User: The target is a ubiquitin-like domain-containing protein from Agaricomycetes.

Target sequence: MGVGEEGEDIKPKLNVNIEYEGQICTMKLKSVTPFAKVFQAAEKRFNKEPGTLKFLFEGQRLRAEMTPAEVAMEDGDTIDAHLEQLGGAHCGQSMAST

Starting antibody Fv, numbered sequentially along each chain: VH: QVQLQESGPGLVKPSETLSLTCTVSGFDISRSSLHWVRQAPGKGLEWLGVIDGKVITTYNTPFTSRLTISVDTSKNQFSLKLSSVTAADTAVYYCARERNRGLRHWGQGTLVTVSS VL: EIVLTQSPDFQSVTPKEKVTITCRASQSISLYLHWYQQKPDQSPKLLINHASLLQSGIPSRFSGSGSGTDFTLTINSLEAEDAATYYCQQSNSLPLTFGQGTKLEIK

Backbone model:
């Protein structure tokens, strides 16, 4: 079945940078892949507990279920990571935003 | 691919309104932060203002009474109007698109001369 | 308003040498400092985002560092094509402001 589609199957992955306090990690992901894994990898790389970082792109807070395509992310774009100021680091439950 | 191109008259008389248009392609203008920056001949870069999204504008302080930035999404254009111009407004005017707080994409610039 | 002061204003440099340009902010701007290259009769080109993030397509001889008030752009082995004026710009707060520029020439 190859005729699908849209260039989705042949589009290259995006290089996405995540920056936290001058530290940068770069990841490749397809534009339709949810950010959940990106956030987990960033927290691990920056030595932070799950849920302790919030992630912003172009002024918009990103949720784990969003995708690069939904926010019109381009190759080489950077996500800004910041500490969750309202205590998110203490929660042992799902990372669903609140 | 992202492109921006400024257009407008190259000569404007003192006291009149300078009016420029930036035509864009390759991105959604309605979800973008779009800036005007100018450079007087032989001088540095001066930020004029930004329009975020489609409606929220912020202008550099010296220009708040004279400057209007607007967007026409149906034409993929955003515009600058600067009223009551003088020779001090002679400059190359650039439109630019912000990504990640930096001005990543720039038009080629257009020279506007204010002269009698 | 945040004032950015670059140093030096002008530098004449031999190819292959290391060049350092500094930018000092009048108050802390965290990491929100960007570097641009402008060649004669061209628009500015973004080189470095957020103090140190090298932009796609920019040669790896360019690097940036710093935070707070003191920032540095480094060209580790100057090429002839790097003759240009370099500007720093802050986006910590509006209005956005630029440094006064540093002109590099090749000897």
């Amino acid at each position: 079945m190859g005729v699908g589609e849209e260039g989705e199957d042949i589009k290259p992955k995006l290089n996405v940078n995540i920056e936290y306090e001058g530290q940068i990690c770069t990841m490749k992901l397809k534009s339709v892949t949810p950010f959940a894994k990106v956030f987990q990898a960033a927290e691990k790389r920056f030595n932070k507990e799950p849920g302790t970082l919030k992630f912003l792109f172009e002024g918009q807070r990103l949720r784990a279920e969003m995708t690069p395509a939904e926010v019109a992310m381009e190759d080489g774009d950077t996500i800004d990571a910041h500490l969750e100021q309202l205590g998110g680091a203490h929660c042992g439950q799902s990372m669903a935003s609140t | 691919q992202v492109q921006l191109q400024e257009s407008g008259p190259g000569l404007v008389k003192p006291s009149e309104t300078l009016s420029l248009t930036c035509t864009v392609s390759g991105f959604d203008i309605s979800r973008s932060s779009l800036h005007w920056v100018r450079q007087a001949p032989g001088k540095g870069l001066e930020w004029l203002g930004v329009i975020d999204g489609k409606v929220i504008t912020t202008y550099n302080t010296p220009f708040t009474s004279r400057l209007t930035i607007s967007v026409d999404t149906s034409k993929n254009q955003f515009s600058l109007k600067l009223s009551s111009v003088t020779a001090a407004d002679t400059a190359v005017y650039y439109c630019a698109r912000e990504r990640n707080r930096g001005l990543r994409h720039w038009g080629q610039g257009t020279l506007v001369t204010v002269s009698s | 308003e945040i004032v950015l002061t670059q140093s030096p204003d002008f530098q004449s440099v031999t190819p292959k040498e290391k060049v350092t340009i500094t930018c000092r902010a009048s108050q802390s701007i965290s990491l929100y400092l960007h570097w641009y290259q402008q060649k004669p009769d061209q628009s500015p080109k973004l080189l470095i985002n957020h103090a140190s993030l090298l932009q796609s397509g920019i040669p790896s001889r360019f690097s940036g560092s710093g935070s707070g008030t003191d920032f540095t752009l480094t060209i580790n082995s100057l090429e002839a094509e790097d003759a240009a004026t370099y500007y720093c710009q802050q986006s910590n707060s509006l209005p956005l402001t630029f440094g006064q520029g540093t002109k590099l020439e090749i000897k």

Model: Every structure and binding outcome here is a prediction, and nothing has been measured.

User: What happens with heavy-chain Arg99 to Asn, in CDR-H3?

Model: It is predicted to diminish binding, so the starting design remains the incumbent. A long, positive side chain becomes a short, neutral amide. Neither antibody can be placed reliably on the target, so contacts cannot explain the difference.

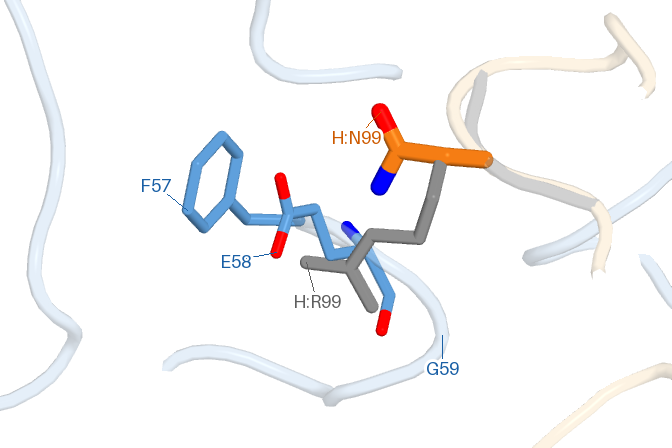
Heavy-chain Arg99 to Asn near target Phe57, Glu58 and Gly59, with the old binder laid onto the new pose, the old side chain gray, the new one orange and target residues blue. The close-ups each come from a single predicted structure, whose polar contacts are dashed; the text counts only contacts that most of the models share.

User: What about heavy-chain Arg97 to His, in the same loop?

Model: Predicted affinity is lower, and Arg97 stays. Histidine has less reach and is mostly uncharged, which could matter against an acidic target, but the binding geometry is too uncertain to say.

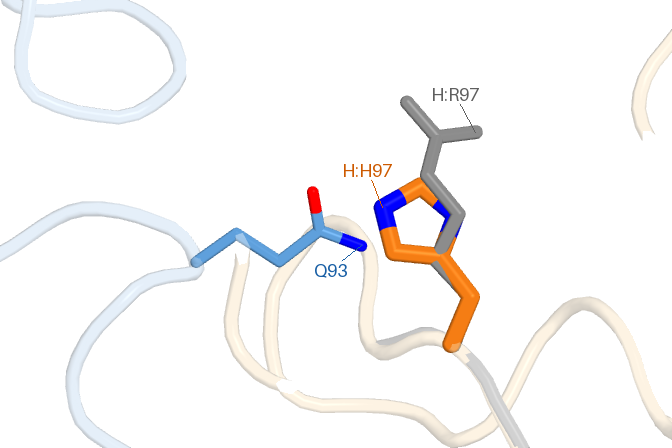
Heavy-chain Arg97 to His near target Gln93, with the old binder laid onto the new pose.

User: And heavy-chain Asn100 to Gly, also in CDR-H3?

Model: Predicted binding is about the same, and the mutation is not carried forward. Glycine removes the amide and loosens the backbone. With no dependable pose for either version, this says little about what the position needs.

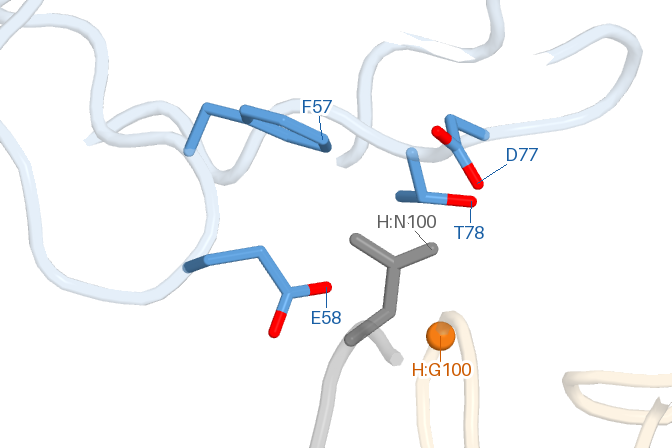
Heavy-chain Asn100 to Gly beside target Phe57, Glu58, Asp77 and Thr78.

User: How does heavy-chain Arg99 to Gly fare?

Model: The calculation disfavors it, leaving the incumbent in place. The pose is again unresolved, but both asparagine and glycine fall short of arginine, suggesting that its charge or length is useful here.

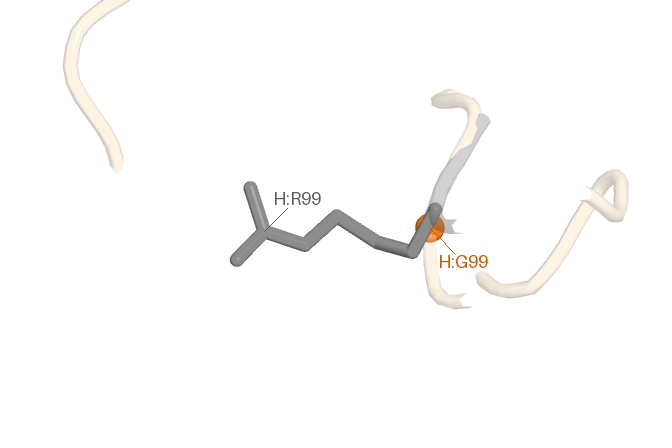
Heavy-chain Arg99 to Gly, with the old binder laid onto the new pose and no target residue close enough to draw.

User: What does light-chain Leu31 to Ile do, in CDR-L1?

Model: It is predicted to boost binding, and this variant becomes the incumbent. The complex now has a credible pose, with light-chain Ile31 resting against target Glu19 and Gly22. Isoleucine branches closer to the backbone than leucine and may fit that surface more neatly, though there are no trustworthy leucine contacts for comparison.

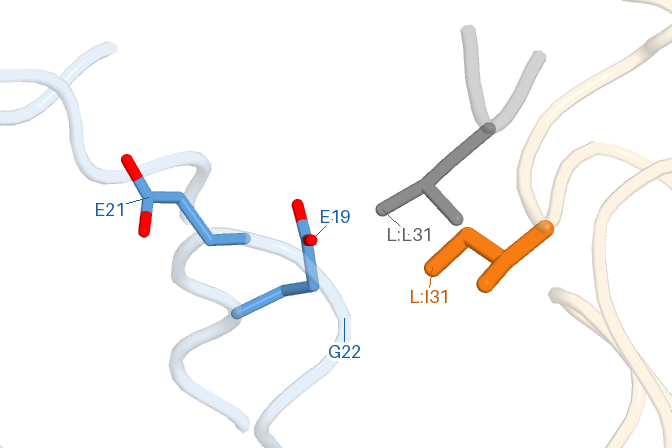
Light-chain Leu31 to Ile beside target Glu19, Glu21 and Gly22.

User: Suppose heavy-chain Arg31 to Lys, in CDR-H1, comes together with heavy-chain Arg99 to Gln.

Model: That variant is predicted to bind far worse, and neither mutation is kept. In the incumbent, heavy-chain Arg99 forms salt bridges with target Glu74 and Asp77, lies against Glu74, and hydrogen-bonds to the backbone of target Ala72. Heavy-chain Arg31 has no consistent contact. After the mutations, the antibody no longer settles into a reliable pose. Losing the charge at position 99 is the likelier cause, but the pair does not isolate it.

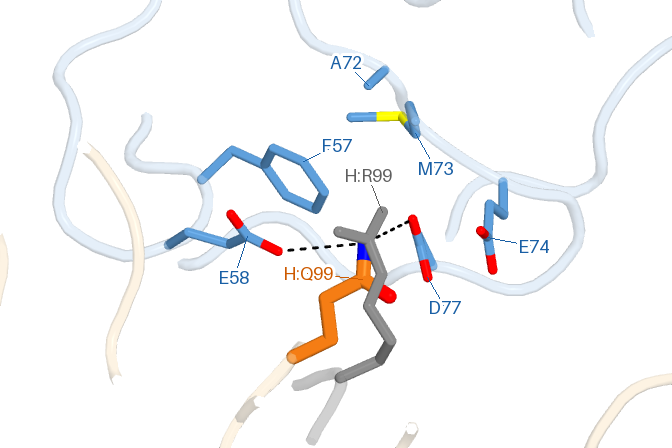
Heavy-chain Arg99 to Gln with target residues including Ala72, Glu74 and Asp77.

User: What about heavy-chain Asn100 to Thr?

Model: Predicted affinity is much higher, making this the new incumbent. Like asparagine, threonine packs against target Asp77 and Thr78, hydrogen-bonds to the Thr78 backbone, and uses its own backbone to bond with target Glu58. It gives up the side-chain hydrogen bond to Glu58 but gains contact with target Phe57. Elsewhere, light-chain Tyr32 now meets target Glu19. Threonine plausibly suits this mixed surface because it offers a hydroxyl for hydrogen bonding and a methyl group for the aromatic ring.

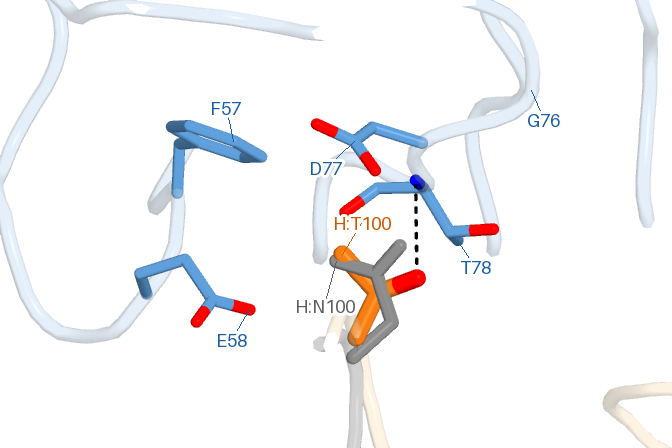
Heavy-chain Asn100 to Thr among target Phe57, Glu58, Asp77 and Thr78.

User: How about heavy-chain Gly53 to Ile, in CDR-H2, with light-chain Ile31 to Val?

Model: Together they are expected to help, and both pass into the incumbent. Heavy-chain Ile53 just grazes target Glu58, where glycine had no lasting contact. Light-chain Val31 still sits against target Glu19 and Gly22 but lacks the contact that isoleucine had by now made with target Ile24. These small differences do not clearly explain the gain, and neither mutation can take the credit alone.

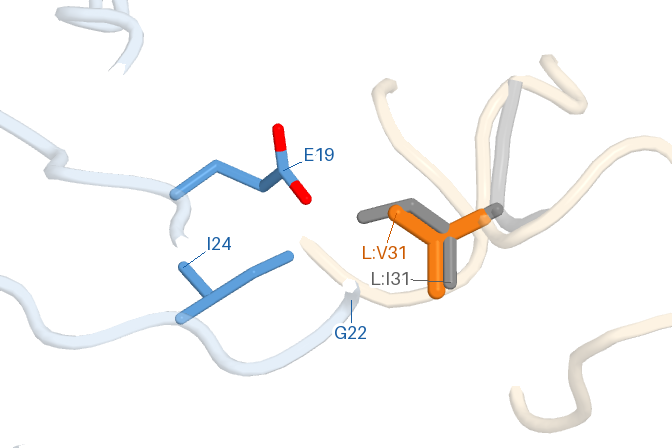
Light-chain Ile31 to Val beside target Glu19, Gly22 and Ile24.

User: What comes of heavy-chain Arg99 to Met plus light-chain His50 to Leu, in CDR-L2?

Model: The calculation strongly disfavors the pair, so the incumbent stands. The pose shifts, and heavy-chain Met99 lies against target Glu58, without arginine's links to target Ala72, Glu74 and Asp77. Heavy-chain Arg97 also loses its salt bridge to Glu74. Light-chain Leu50 keeps histidine's contact with target Thr78 and adds target Glu19, while heavy-chain Arg31 gains a hydrogen bond to target Gln60. Methionine is long but neutral, so lost charge pairing is a reasonable explanation, although the light-chain mutation may contribute.

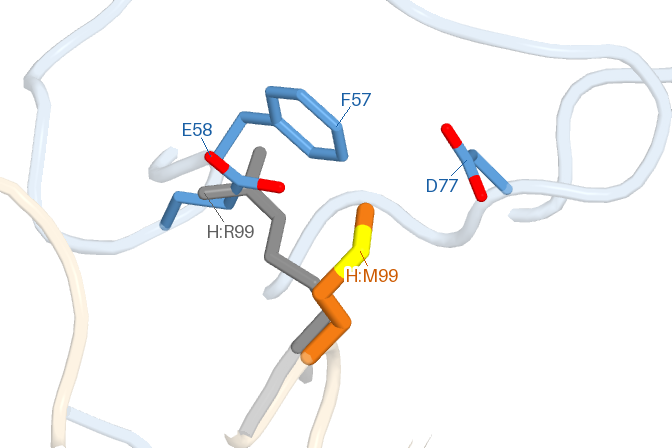
Heavy-chain Arg99 to Met near target Phe57, Glu58 and Asp77, with the old binder laid onto the new pose.

User: And light-chain Ser52 to Met with light-chain Leu53 to Tyr, both in CDR-L2?

Model: They are predicted to diminish binding sharply and are dropped. Light-chain Met52 presses against target Ile24, which serine only brushed. Light-chain Tyr53 retains leucine's packing with target Asn17 and Ile24 and adds a hydrogen bond to the backbone of target Ile18. However, light-chain Tyr32 loses its packing against target Glu19. The bulkier pair may gain local contacts at the expense of the neighboring fit.

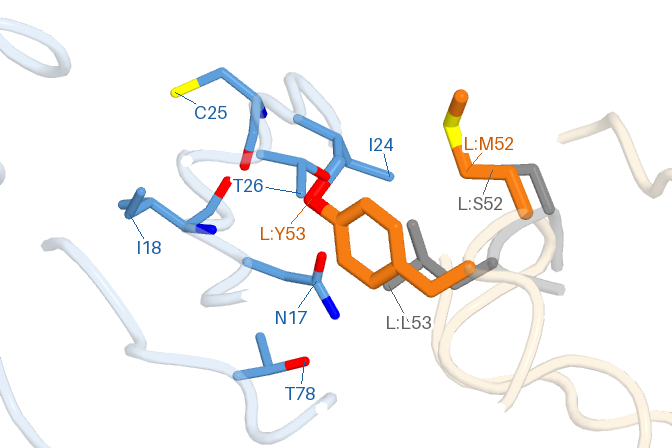
Light-chain Ser52 to Met and Leu53 to Tyr with target residues including Asn17, Ile18 and Ile24.

User: What is the effect of heavy-chain Arg104 to Gln, in CDR-H3?

Model: It is expected to hurt, so Arg104 stays. The arginine forms salt bridges with target Glu74 and Asp77, whereas glutamine finds no stable partner. Heavy-chain Arg101 picks up a salt bridge to target Asp80, but that apparently does not make up for the charge withdrawn from the acidic loop.

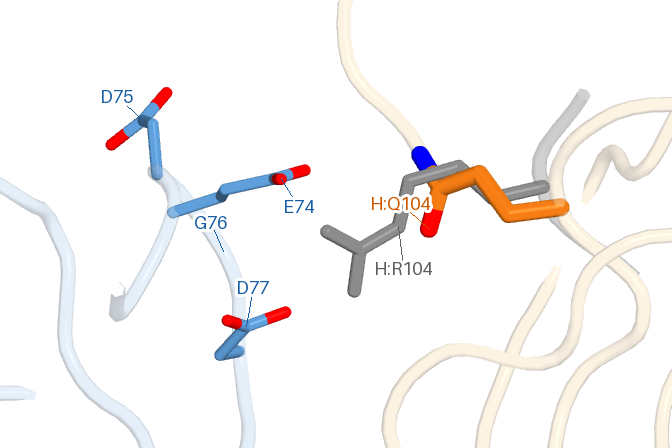
Heavy-chain Arg104 to Gln near target Glu74, Asp75, Gly76 and Asp77.

User: What about heavy-chain Thr100 to Lys?

Model: This variant is predicted to bind far worse and is set aside. Threonine nestles among target Phe57, Glu58, Asp77 and Thr78, while the lysine variant cannot be positioned with confidence. Despite the nearby acids, lysine may simply be too long for this spot.

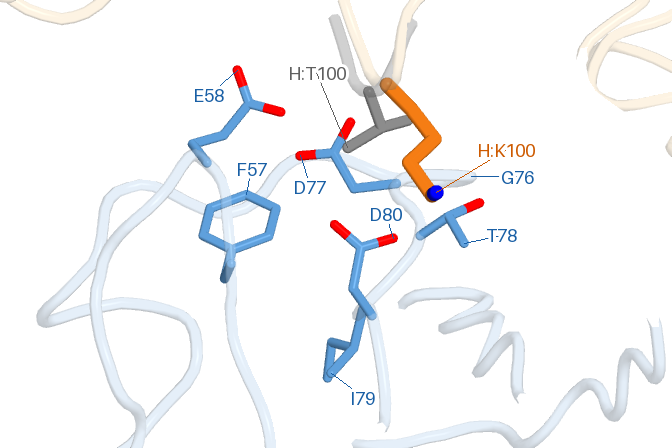
Heavy-chain Thr100 to Lys near target Phe57, Glu58, Asp77 and Thr78, with the variant laid onto the earlier design's pose.

User: How does light-chain Leu53 to Tyr do on its own?

Model: Predicted affinity is far lower, and the incumbent keeps leucine. Tyrosine still touches target Asn17 but trades target Ile24 for Gly76, giving up a hydrophobic partner. The variant that paired it with light-chain Met52 kept the Ile24 contact and also fared badly, so a poor fit of the large ring is a likelier common cause than that lost contact.

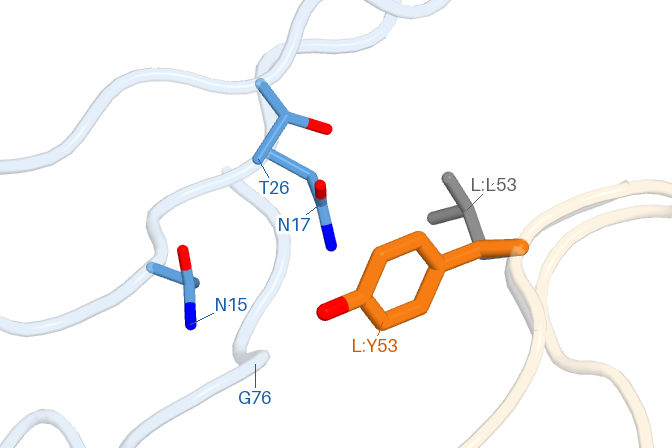
Light-chain Leu53 to Tyr near target Asn15, Asn17, Thr26 and Gly76, with the old binder laid onto the new pose.

User: And heavy-chain Thr100 to Asn, restoring the starting residue?

Model: The reversal is expected to hurt greatly, so threonine remains. Asparagine recovers its side-chain hydrogen bond to target Glu58 and preserves the other local contacts, except for the one with target Phe57. This supports the inference that fitting against that ring is worth more than the extra polar bond.

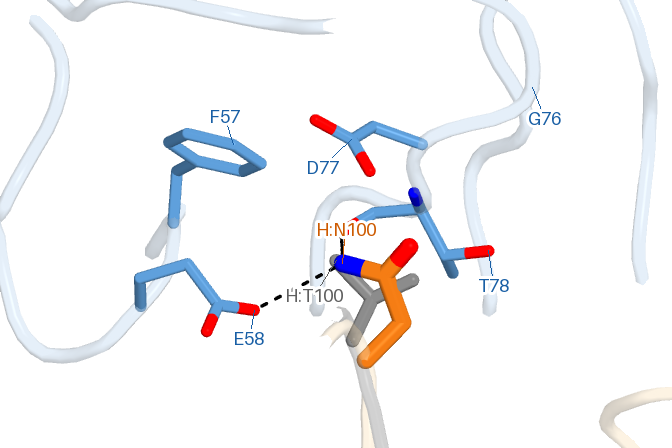
Heavy-chain Thr100 to Asn among target Phe57, Glu58, Asp77 and Thr78.

User: What happens with light-chain Leu53 to Gln?

Model: It is heavily disfavored by the calculation and is not adopted. Glutamine lies against target Asn17 and Ile24 as leucine does, and adds hydrogen bonds to target Asn17 and Thr78, so the contacts alone do not explain the drop. Those bonds may fail to repay the cost of stripping water from an amide.

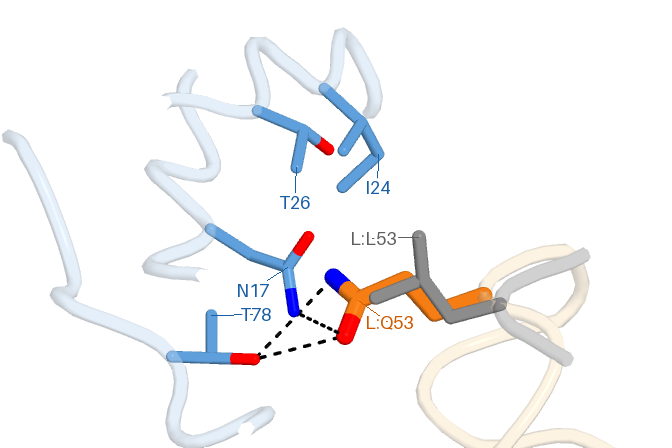
Light-chain Leu53 to Gln beside target Asn17, Ile24, Thr26 and Thr78.

User: How about heavy-chain Thr100 to Pro with light-chain His50 to Asp?

Model: The combination is predicted to bind much worse, and the incumbent is unchanged. Heavy-chain Pro100 keeps only the packing against target Thr78. With neither a backbone NH nor a hydroxyl, it loses threonine's hydrogen bonds. Light-chain Asp50 merely skims target Ile24 and Thr78, where histidine packed against Thr78, and brings negative charge toward an acidic target. Heavy-chain Arg104 loses its salt bridge to target Glu74 and light-chain Val31 its packing with target Glu19, although heavy-chain Arg101 gains a salt bridge to target Asp80. Either mutation, or both, could be responsible.

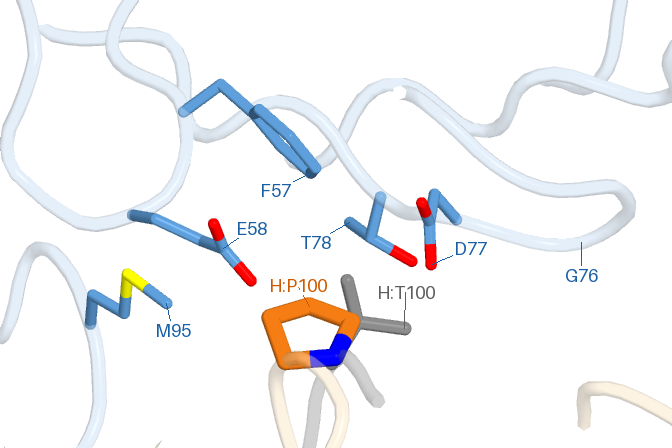
Heavy-chain Thr100 to Pro with target residues including Phe57, Glu58, Asp77 and Thr78.

User: Which design ranks highest overall?

Model: It is the variant that differs from the start by heavy-chain Gly53 to Ile, heavy-chain Asn100 to Thr and light-chain Leu31 to Val. Its predicted affinity is far higher than that of the starting design, and its interface is modelled with confidence.

Final sequence: VH: QVQLQESGPGLVKPSETLSLTCTVSGFDISRSSLHWVRQAPGKGLEWLGVIDIKVITTYNTPFTSRLTISVDTSKNQFSLKLSSVTAADTAVYYCARERTRGLRHWGQGTLVTVSS VL: EIVLTQSPDFQSVTPKEKVTITCRASQSISVYLHWYQQKPDQSPKLLINHASLLQSGIPSRFSGSGSGTDFTLTINSLEAEDAATYYCQQSNSLPLTFGQGTKLEIK

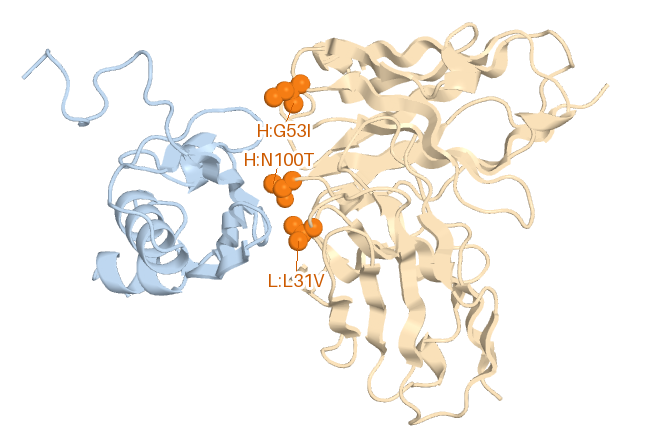
The whole final complex, with the target pale blue, the binder pale orange and the side chains that differ from the start as orange spheres.

User: What does this target want from a binder?

Model: The predictions favor positive charge from CDR-H3 against the target's acidic loop. Heavy-chain Arg97 pairs with target Glu74, while heavy-chain Arg99 and Arg104 reach both Glu74 and Asp77. At heavy-chain position 100 they favor compact threonine, which combines hydrogen bonding with packing against target Phe57.

On the light chain, they favor modest aliphatic side chains: valine or isoleucine at position 31 against target Glu19 and Gly22, and leucine at position 53 against target Asn17 and Ile24. Further support comes from light-chain Tyr32 on target Glu19, light-chain His50 on target Thr78 and heavy-chain Arg31 on target Ala72, though no variant isolates their value or that of heavy-chain Ile53.

The predictions argue against replacing heavy-chain Arg97, Arg99 or Arg104, against lysine, asparagine and probably proline at heavy-chain position 100, and against tyrosine or glutamine at light-chain position 53. At these last two positions, a well-fitted nonpolar contact appears to matter more to predicted binding than an added hydrogen bond.